# Editing a minibinder against Csm2

The target is the CRISPR system Cms protein Csm2 from Thermococcaceae.

Target sequence: MSLDPFVIRDEVNSKHIDVNKYRRETEEIARSAEKFHEWEPYRLLENAMKVAAFLKVTGLKTNQVRRVLEMARDIELKIRVGRAENITLDVTRMRFLLAYTVGRAGRRERSSIEAFYRVLDPMLKQMSEDEDFARRYFGKFFDFLQAVVAYHRFFGGEEK

Starting binder: SLKKEVEKILKTSKTGSEVYKRALEYADKNGINLVKAVYEAWGLMRKNKKYKKEFDDLFKRYQ

Computed backbone of the complex, before any changes:
């Protein structure tokens, strides 16, 4: 286990934040996100920490990160209780809502929410196109979102 | 159980970083979902007076 969120919290709240480091790490994660189903458990956590750190340093608010999680929660619940009849349609709706959220973002948070979208959308795209893939891996996607929320709040993400 | 083990880890650890690392080690060793372990550790640390301040004070500072 190589990343310590307590160390990262000190870094992202310091006077000497290397924002470009976190930007590059987030862009690298976005490029690998179509293969998220292959991420090992520790890799999933590390990727969530890096994304959360970038979202913190670029000012995305906790309620905005949580709103993305809530979009996914309804889908995750349907799958978990065995009531998911057309997951690809639900995921397609989430892709639309997420893109809409980016499009209406204010100047302050635009770059942050767009970077988050660039990580998430490759994952959602696969699940919007393949029902069996979505059934298998939506839980892992949801785990990733939950980890991002947990680390982002821990790093001092502002509520509003 | 994960909750009971994390409670023991809280009592025997000196720092939140130690709690986090030990909770993940336990979960990994026992085939438990690592994200669940993060949430359990965070959830219990927020309620424990030794660790609680780090979570409550951050929220209040940024209101």
């Amino acid at each position: 286990m190589s990343l310590d969120p307590f160390v990262i919290r000190d870094e992202v709240n310091s006077k000497h934040i290397d924002v470009n480091k976190y930007r590059r790490e987030t862009e690298e994660i976005a490029r690998s996100a179509e293969k998220f189903h292959e991420w090992e458990p520790y890799r999933l956590l590390e990727n969530a920490m890096k994304v959360a750190a970038f979202l913190k340093v670029t000012g995305l608010k906790t309620n905005q990160v949580r709103r993305v999680l809530e979009m996914a929660r309804d889908i995750e619940l349907k799958i978990r209780v065995g009531r998911a009849e057309n997951i690809t349609l639900d995921v397609t709706r989430m892709r639309f809502l997420l893109a809409y959220t980016v499009g209406r973002a204010g100047r302050r948070e635009r770059s942050s929410i767009e970077a988050f979208y660039r990580v998430l959308d490759p994952m959602l795209k696969q699940m919007s196109e393949d029902e069996d893939f979505a059934r298998r891996y939506f839980g892992k996607f949801f785990d990733f979102l939950q980890a991002v929320v947990a680390y982002h709040r821990f790093f001092g993400g502002e509520e509003k | 159980s994960l909750k009971k083990e994390v409670e023991k880890i809280l009592k025997t650890s000196k720092t939140g970083s130690e709690v986090y690392k030990r909770a993940l080690e336990y979960a990994d060793k026992n085939g438990i979902n690592l994200v669940k372990a993060v949430y359990e550790a965070w959830g219990l640390m927020r309620k424990n007076k030794k660790y609680k301040k780090e979570f409550d004070d951050l929220f209040k500072r940024y209101q």

All structures and binding effects here are computed predictions, not measurements.

## Trial 1: S17L/L34E

In the starting design, the first reference, binder S17 hydrogen-bonds to target D4 and touches F6, while binder L34 rests against target P41, Y42 and L45. The takeaway for S17L/L34E is that predicted binding deteriorates sharply, so the reference stands. No reliable bound arrangement emerges. Burying a charge in a nonpolar patch is a likely cost, although leucine also forfeits serine's hydroxyl.

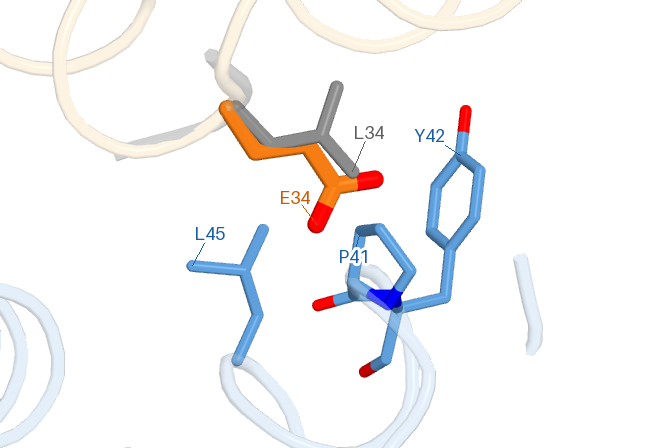
L34E overlaid on the reference pose, with the old side chain gray, the new one orange and target P41, Y42 and L45 blue. Here and below, any dashes link polar atoms that lie close in one sampled model; the text follows the consensus of the predictions, so the two can differ.

## Trial 2: S17A/N33E

Binder S17, in helix 2, and N33, in the following loop, hydrogen-bond to target D4 and D143, respectively. Per the model, S17A/N33E probably impairs recognition severely, and the pair is dropped. The variant cannot be placed with confidence. Neither new side chain normally donates a hydrogen bond, and glutamate may repel the target's aspartate.

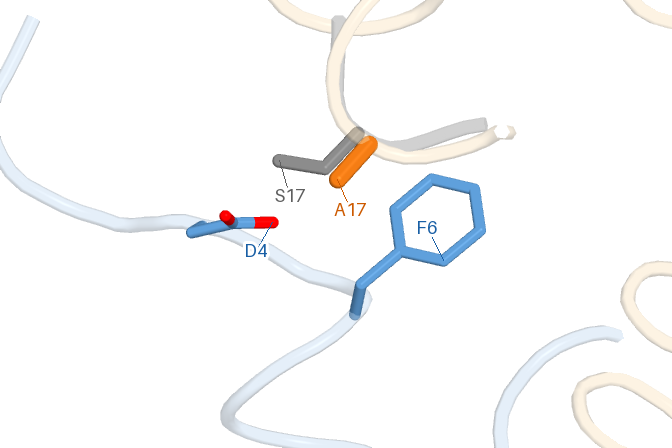
S17A overlaid on the reference pose beside target D4 and F6.

## Trial 3: S17N/L24F

Binder S17 contacts target D4 and F6; farther along helix 2, L24 meets target M1, Y42 and L45. As for S17N/L24F, predicted binding suffers greatly, and neither edit is kept. No dependable complex results. The phenyl ring may crowd its neighbors, or asparagine may misalign the hydrogen bond.

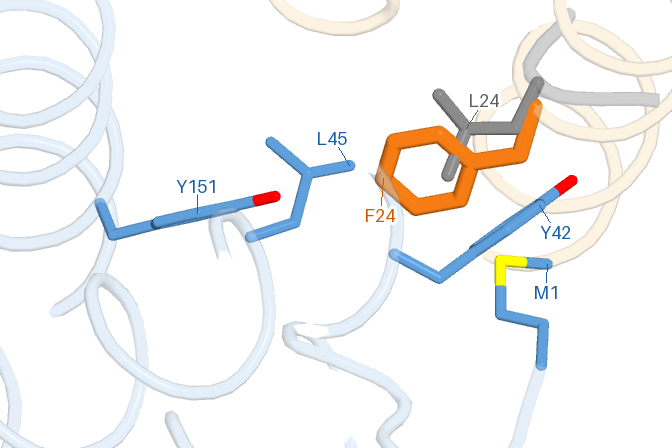
L24F overlaid on the reference pose near target M1, Y42, L45 and Y151.

## Trial 4: V38A/E54M

Binder V38, in helix 3, lies against target L45 and Y151, while loop residue E54 only grazes target F6 and R9. With V38A/E54M, predicted affinity falls steeply, leaving the reference unchanged. The binder's placement becomes uncertain. Alanine may leave a hydrophobic cavity, and methionine removes a negative charge near the target's arginine.

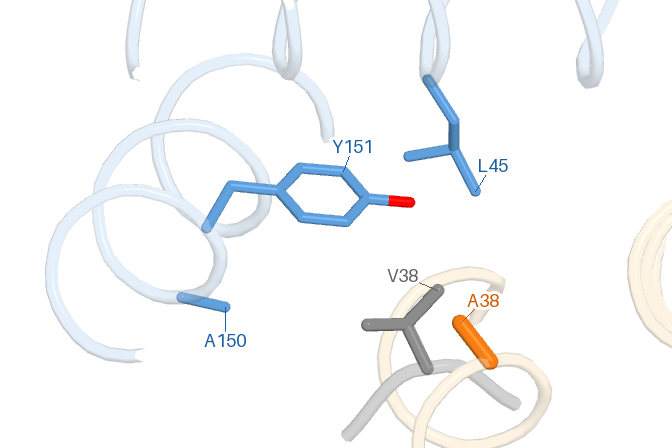
V38A beside target L45, A150 and Y151.

## Trial 5: G16Y/V35I/Y39T

Binder G16 skims target F6, and binder V35 touches target D143 and A147. Binder Y39 covers target Q146 and A150, hydrogen-bonding to the former's backbone. The predicted consequence of G16Y/V35I/Y39T is much worse binding, so all are discarded. No convincing pose is found. Threonine probably lacks tyrosine's reach, though added bulk at the other positions could also matter.

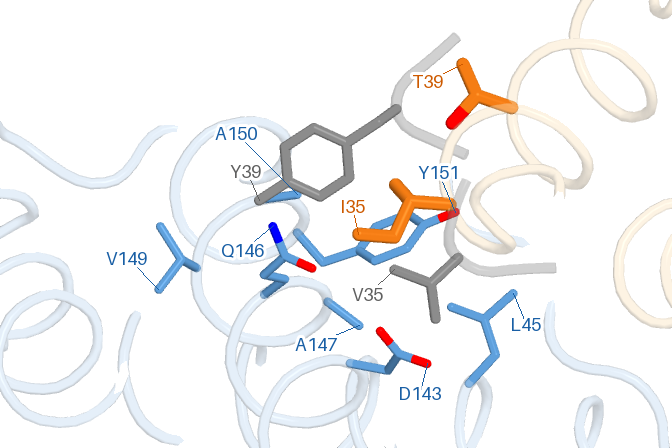
V35I and Y39T with target residues including D143, Q146, A147 and A150.

## Trial 6: L24Q/L34D/L58F

Binder L24 and L34 share target Y42 and L45, and loop residue L58 leans on target R9. The takeaway for L24Q/L34D/L58F is that computed binding deteriorates badly, and the reference stays. The new contacts cannot be established. Plausibly, an amide and a carboxylate give up too much hydration when they replace leucines against a nonpolar surface.

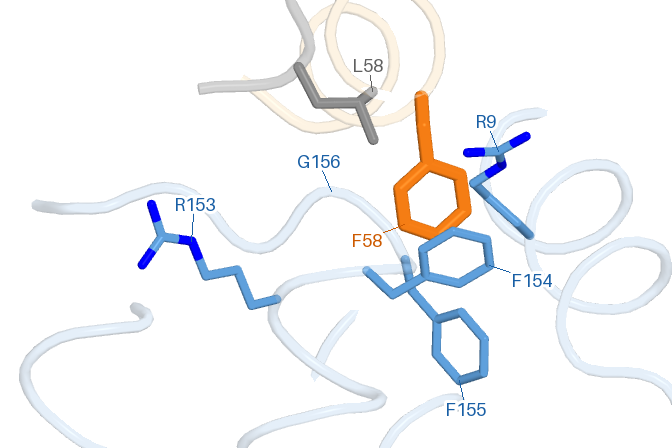
L58F overlaid on the reference pose near target R9, R153 and F154.

## Trial 7: D28H/W42F

Binder D28, in helix 2, touches target Y42. Binder W42, in helix 3, spans target P5, F6, A150, Y151 and F154. Per the model, D28H/W42F probably enhances recognition greatly, and this variant becomes the reference.

Binder H28 still meets target Y42, while binder F42 keeps target P5, Y151 and F154. The smaller ring may seat the helix more comfortably despite touching less, and histidine may suit an aromatic neighbor better than aspartate does. Neither edit can be credited alone.

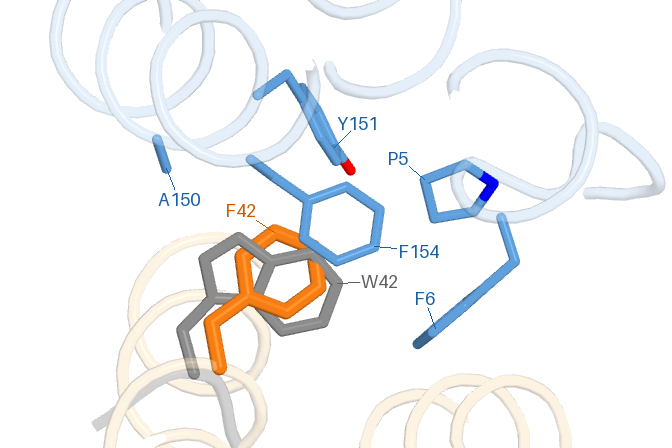
W42F among target P5, F6, A150, Y151 and F154.

## Trial 8: H28E/V38A/E54D

Binder H28 touches target Y42, and binder V38 meets target L45 and Y151. Binder E54 now contacts target F6 and forms a salt bridge with R9. On the matter of H28E/V38A/E54D, predicted binding suffers heavily, so the edits are dropped.

Binder E28 gains a hydrogen bond to target Y42 and binder D54 keeps the bridge, but binder A38 scarcely reaches target Y151, and binder S17 loses target F6. The polar contacts apparently cannot offset lost hydrophobic packing.

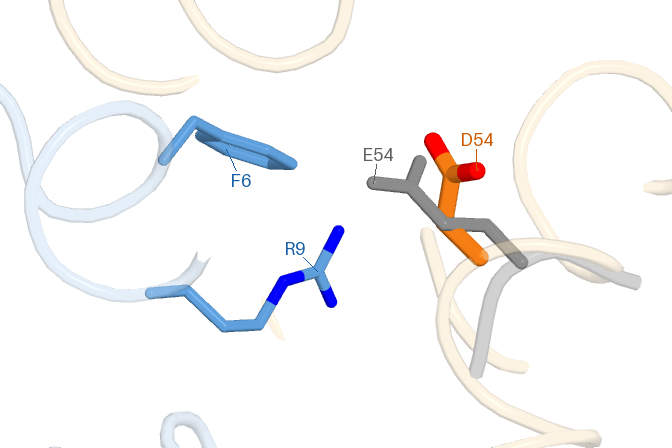
E54D beside target F6 and R9.

## Trial 9: F42H/R46K/L58A

Binder F42 contacts target P5, Y151 and F154. Binder R46 sits near the like-charged target R153, and binder L58 touches target R9 and G156. With F42H/R46K/L58A, modelled affinity drops sharply, and the reference is retained. No trustworthy pose results. Histidine may be too polar for this aromatic patch, while lysine preserves any charge repulsion.

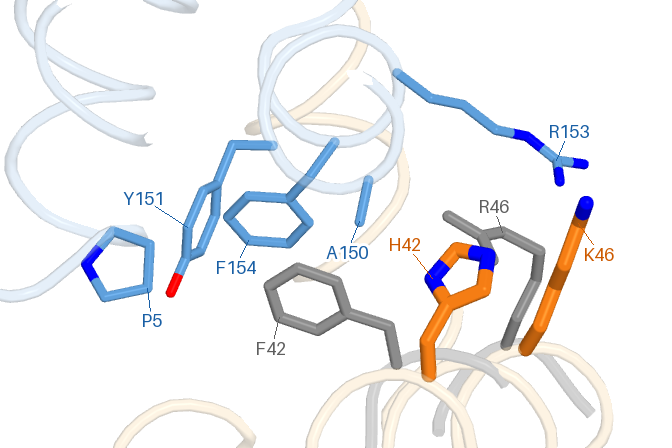
F42H and R46K overlaid on the reference pose near target P5, Y151, R153 and F154.

## Trial 10: L34A/F55I

Binder L34 nestles against target P41, Y42 and L45, and loop residue F55 touches target F154. For L34A/F55I, the computed consequence is far weaker binding, so the pair is set aside. The bound arrangement is unresolved. Alanine may underfill leucine's site, but this trial cannot separate that from the loop edit.

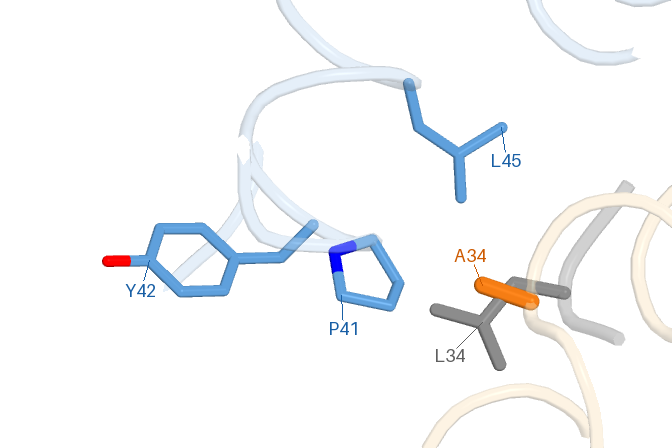
L34A facing target P41, Y42 and L45.

## Trial 11: L34F/E54K

Binder L34 covers target P41, Y42 and L45, while binder E54 touches target F6 and pairs with R9. The takeaway for L34F/E54K is a large predicted loss of binding, and neither edit is kept.

The phenylalanine reaches the same partners, but binder L24 and H28 lose interactions with target Y42, suggesting crowding. Binder S17 also loses target F6. The lysine finds no stable partner, as expected for a positive charge near arginine.

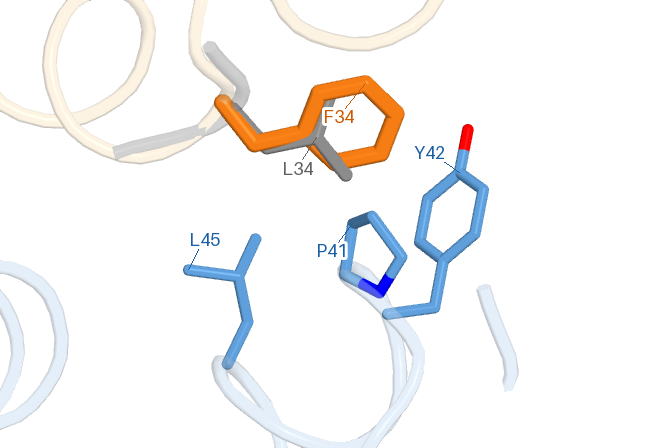
L34F against target P41, Y42 and L45.

## Trial 12: S17V/R46W/L58Q

Binder S17 hydrogen-bonds to target D4, binder R46 neighbors target R153, and binder L58 contacts target R9 and G156. Per the model, S17V/R46W/L58Q probably impairs recognition, so the reference stands.

The valine touches target D4 and F6 without a hydrogen bond, the tryptophan makes no lasting contact, and the glutamine only brushes the surface. Removing a like-charge pairing and gaining packing elsewhere seem insufficient to repay these losses.

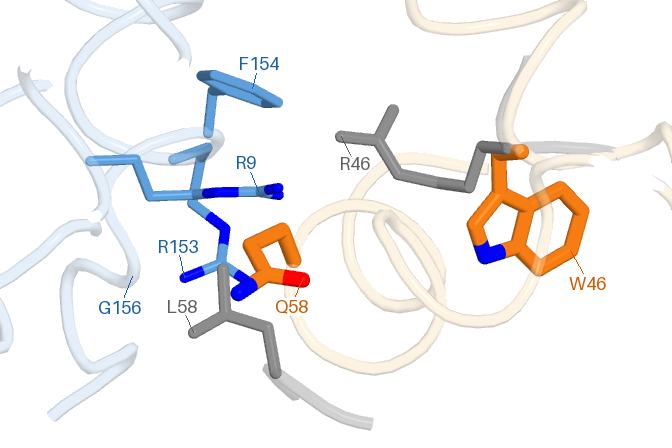
L58Q and R46W near target R9, R153, F154 and G156, with the reference overlaid on the new pose.

## Trial 13: F42G/F55Y

Binder F42 and F55 both touch target F154, and the former also meets target P5 and Y151. As for F42G/F55Y, predicted binding suffers severely, and both edits are discarded. The binder has no well-defined placement. Glycine removes the aromatic ring and may loosen helix 3; the effect of tyrosine's hydroxyl is unknown.

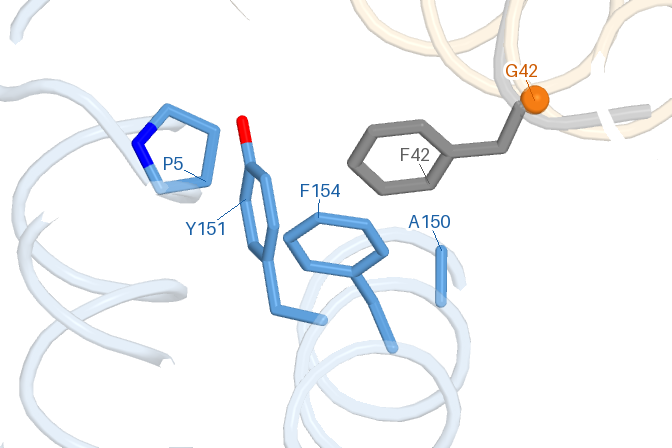
F42G overlaid on the reference pose near target P5, A150, Y151 and F154.

## Trial 14: F55I/D56P/L58G

In the binder's terminal loop, F55 touches target F154, D56 has no steady partner, and L58 meets target R9 and G156. With F55I/D56P/L58G, predicted affinity rises, and this variant becomes the reference.

Binder I55 keeps target F154, and binder P56 settles against target R153 and F154, while the glycine contributes little contact. Binder D57 gains a backbone hydrogen bond with target R153, and binder F59 gains target A150 and F154. Proline's rigidity and glycine's freedom may together redirect the loop, though no edit is isolated.

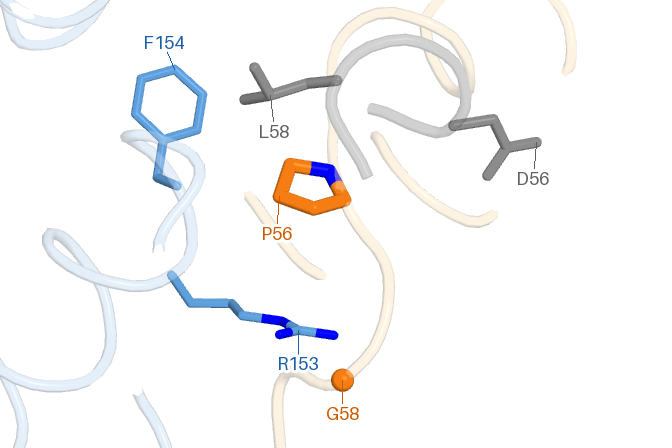
L58G and D56P near target R153 and F154, with the previous reference overlaid on the new pose.

## Trial 15: F59I/Y62H

Binder F59 rests on target A150, R153 and F154, while binder Y62 hydrogen-bonds to target D143 and touches Q146. The predicted consequence of F59I/Y62H is that binding roughly holds, and the reference is kept.

The isoleucine retains the same partners, and the histidine shifts to target R73. Binder Q63 loses interactions with target R73, R80 and F142, suggesting that the exact contacts at the chain's tip are dispensable.

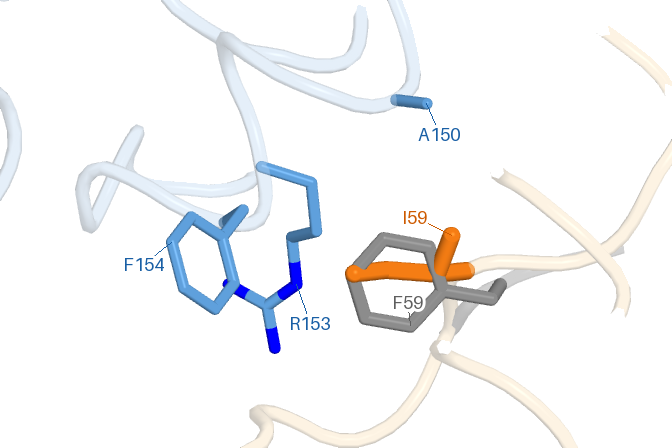
F59I against target A150, R153 and F154.

## Trial 16: V38A/P56A/Y62H

Binder V38 contacts target L45 and Y151, binder P56 meets target R153 and F154, and binder Y62 reaches target D143 and Q146. The takeaway for V38A/P56A/Y62H is that modelled binding deteriorates greatly, so the edits are dropped.

Both alanines make only glancing contact, the histidine has no steady partner, and binder D57 loses its backbone hydrogen bond. Since Y62H is tolerated alongside F59I, the shortened side chains are the likelier causes.

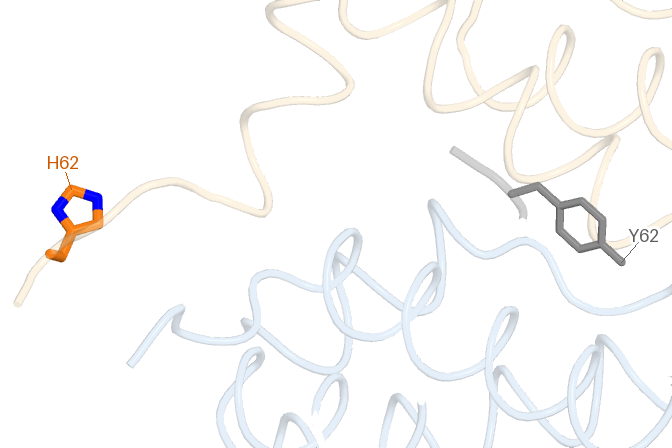
Y62H, with the reference overlaid on the new pose and no target residue close enough to draw.

## Trial 17: I55R/R61V

Binder I55 lies against target F154, and binder R61 grazes target Q146. Per the model, I55R/R61V probably impairs recognition, leaving the reference in place.

The new arginine only skims target R9, and the valine has no stable contact. Binder P56, F59 and Y62 also lose interactions. A positive charge near the target's arginines may unseat the loop.

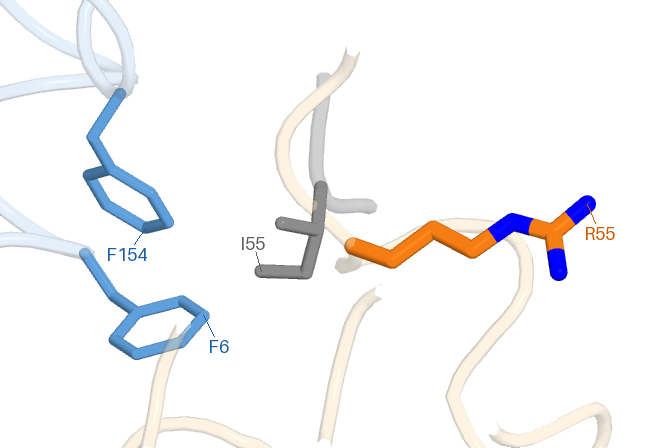
I55R near target F6 and F154.

## Trial 18: L34G/Y39I

Binder L34 contacts target P41, Y42 and L45, while binder Y39 hydrogen-bonds to the backbone of target Q146 and covers A150. On the matter of L34G/Y39I, predicted binding suffers, and neither edit is kept.

The glycine hardly reaches target L45, the isoleucine merely brushes target A150, and several loop contacts disappear. Lost packing along helix 3 is the likely cause. The contacts do not explain why the penalty is milder than in earlier trials that replace binder L34.

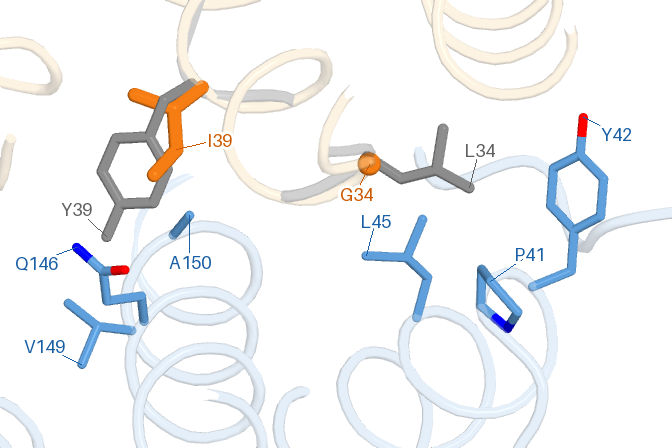
Y39I and L34G with target P41, Y42, L45, Q146, V149 and A150.

## What the target wants from a binder

The best design comes from trial 14. It carries D28H/W42F/F55I/D56P/L58G and is predicted to bind far better than the start.

Final binder: SLKKEVEKILKTSKTGSEVYKRALEYAHKNGINLVKAVYEAFGLMRKNKKYKKEIPDGFKRYQ

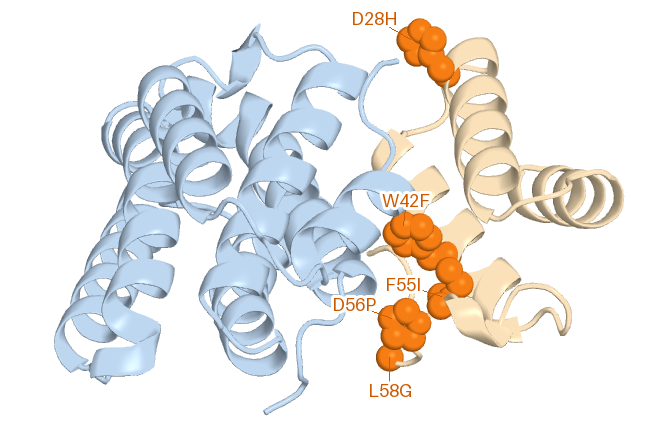
The final complex, with the target pale blue, the binder pale orange and side chains that differ from the start as orange spheres.

Because the edits come in groups, preferences at single positions are inferences. The predictions favor a closely fitted hydrophobic center: binder L24, L34 and V38 around target L45, and phenylalanine at binder position 42 against target Y151 and F154, accompanied by histidine at 28. Around this center, they favor keeping hydrogen-bond donors at binder S17, Y20, N33 and Y39, which meet target D4, Y151, D143 and the Q146 backbone, respectively.

In the terminal loop, they favor nonpolar binder I55 and P56 against target F154, together with G58, and an acidic D57 paired with target R153. Binder position 59 appears to accept phenylalanine or isoleucine, and 62 tyrosine or histidine.

The predictions disfavor variants that charge or resize binder L34, shrink V38 or P56, remove the hydroxyl of S17 or Y39, put histidine or glycine at 42, or bring positive charge to 54 or 55.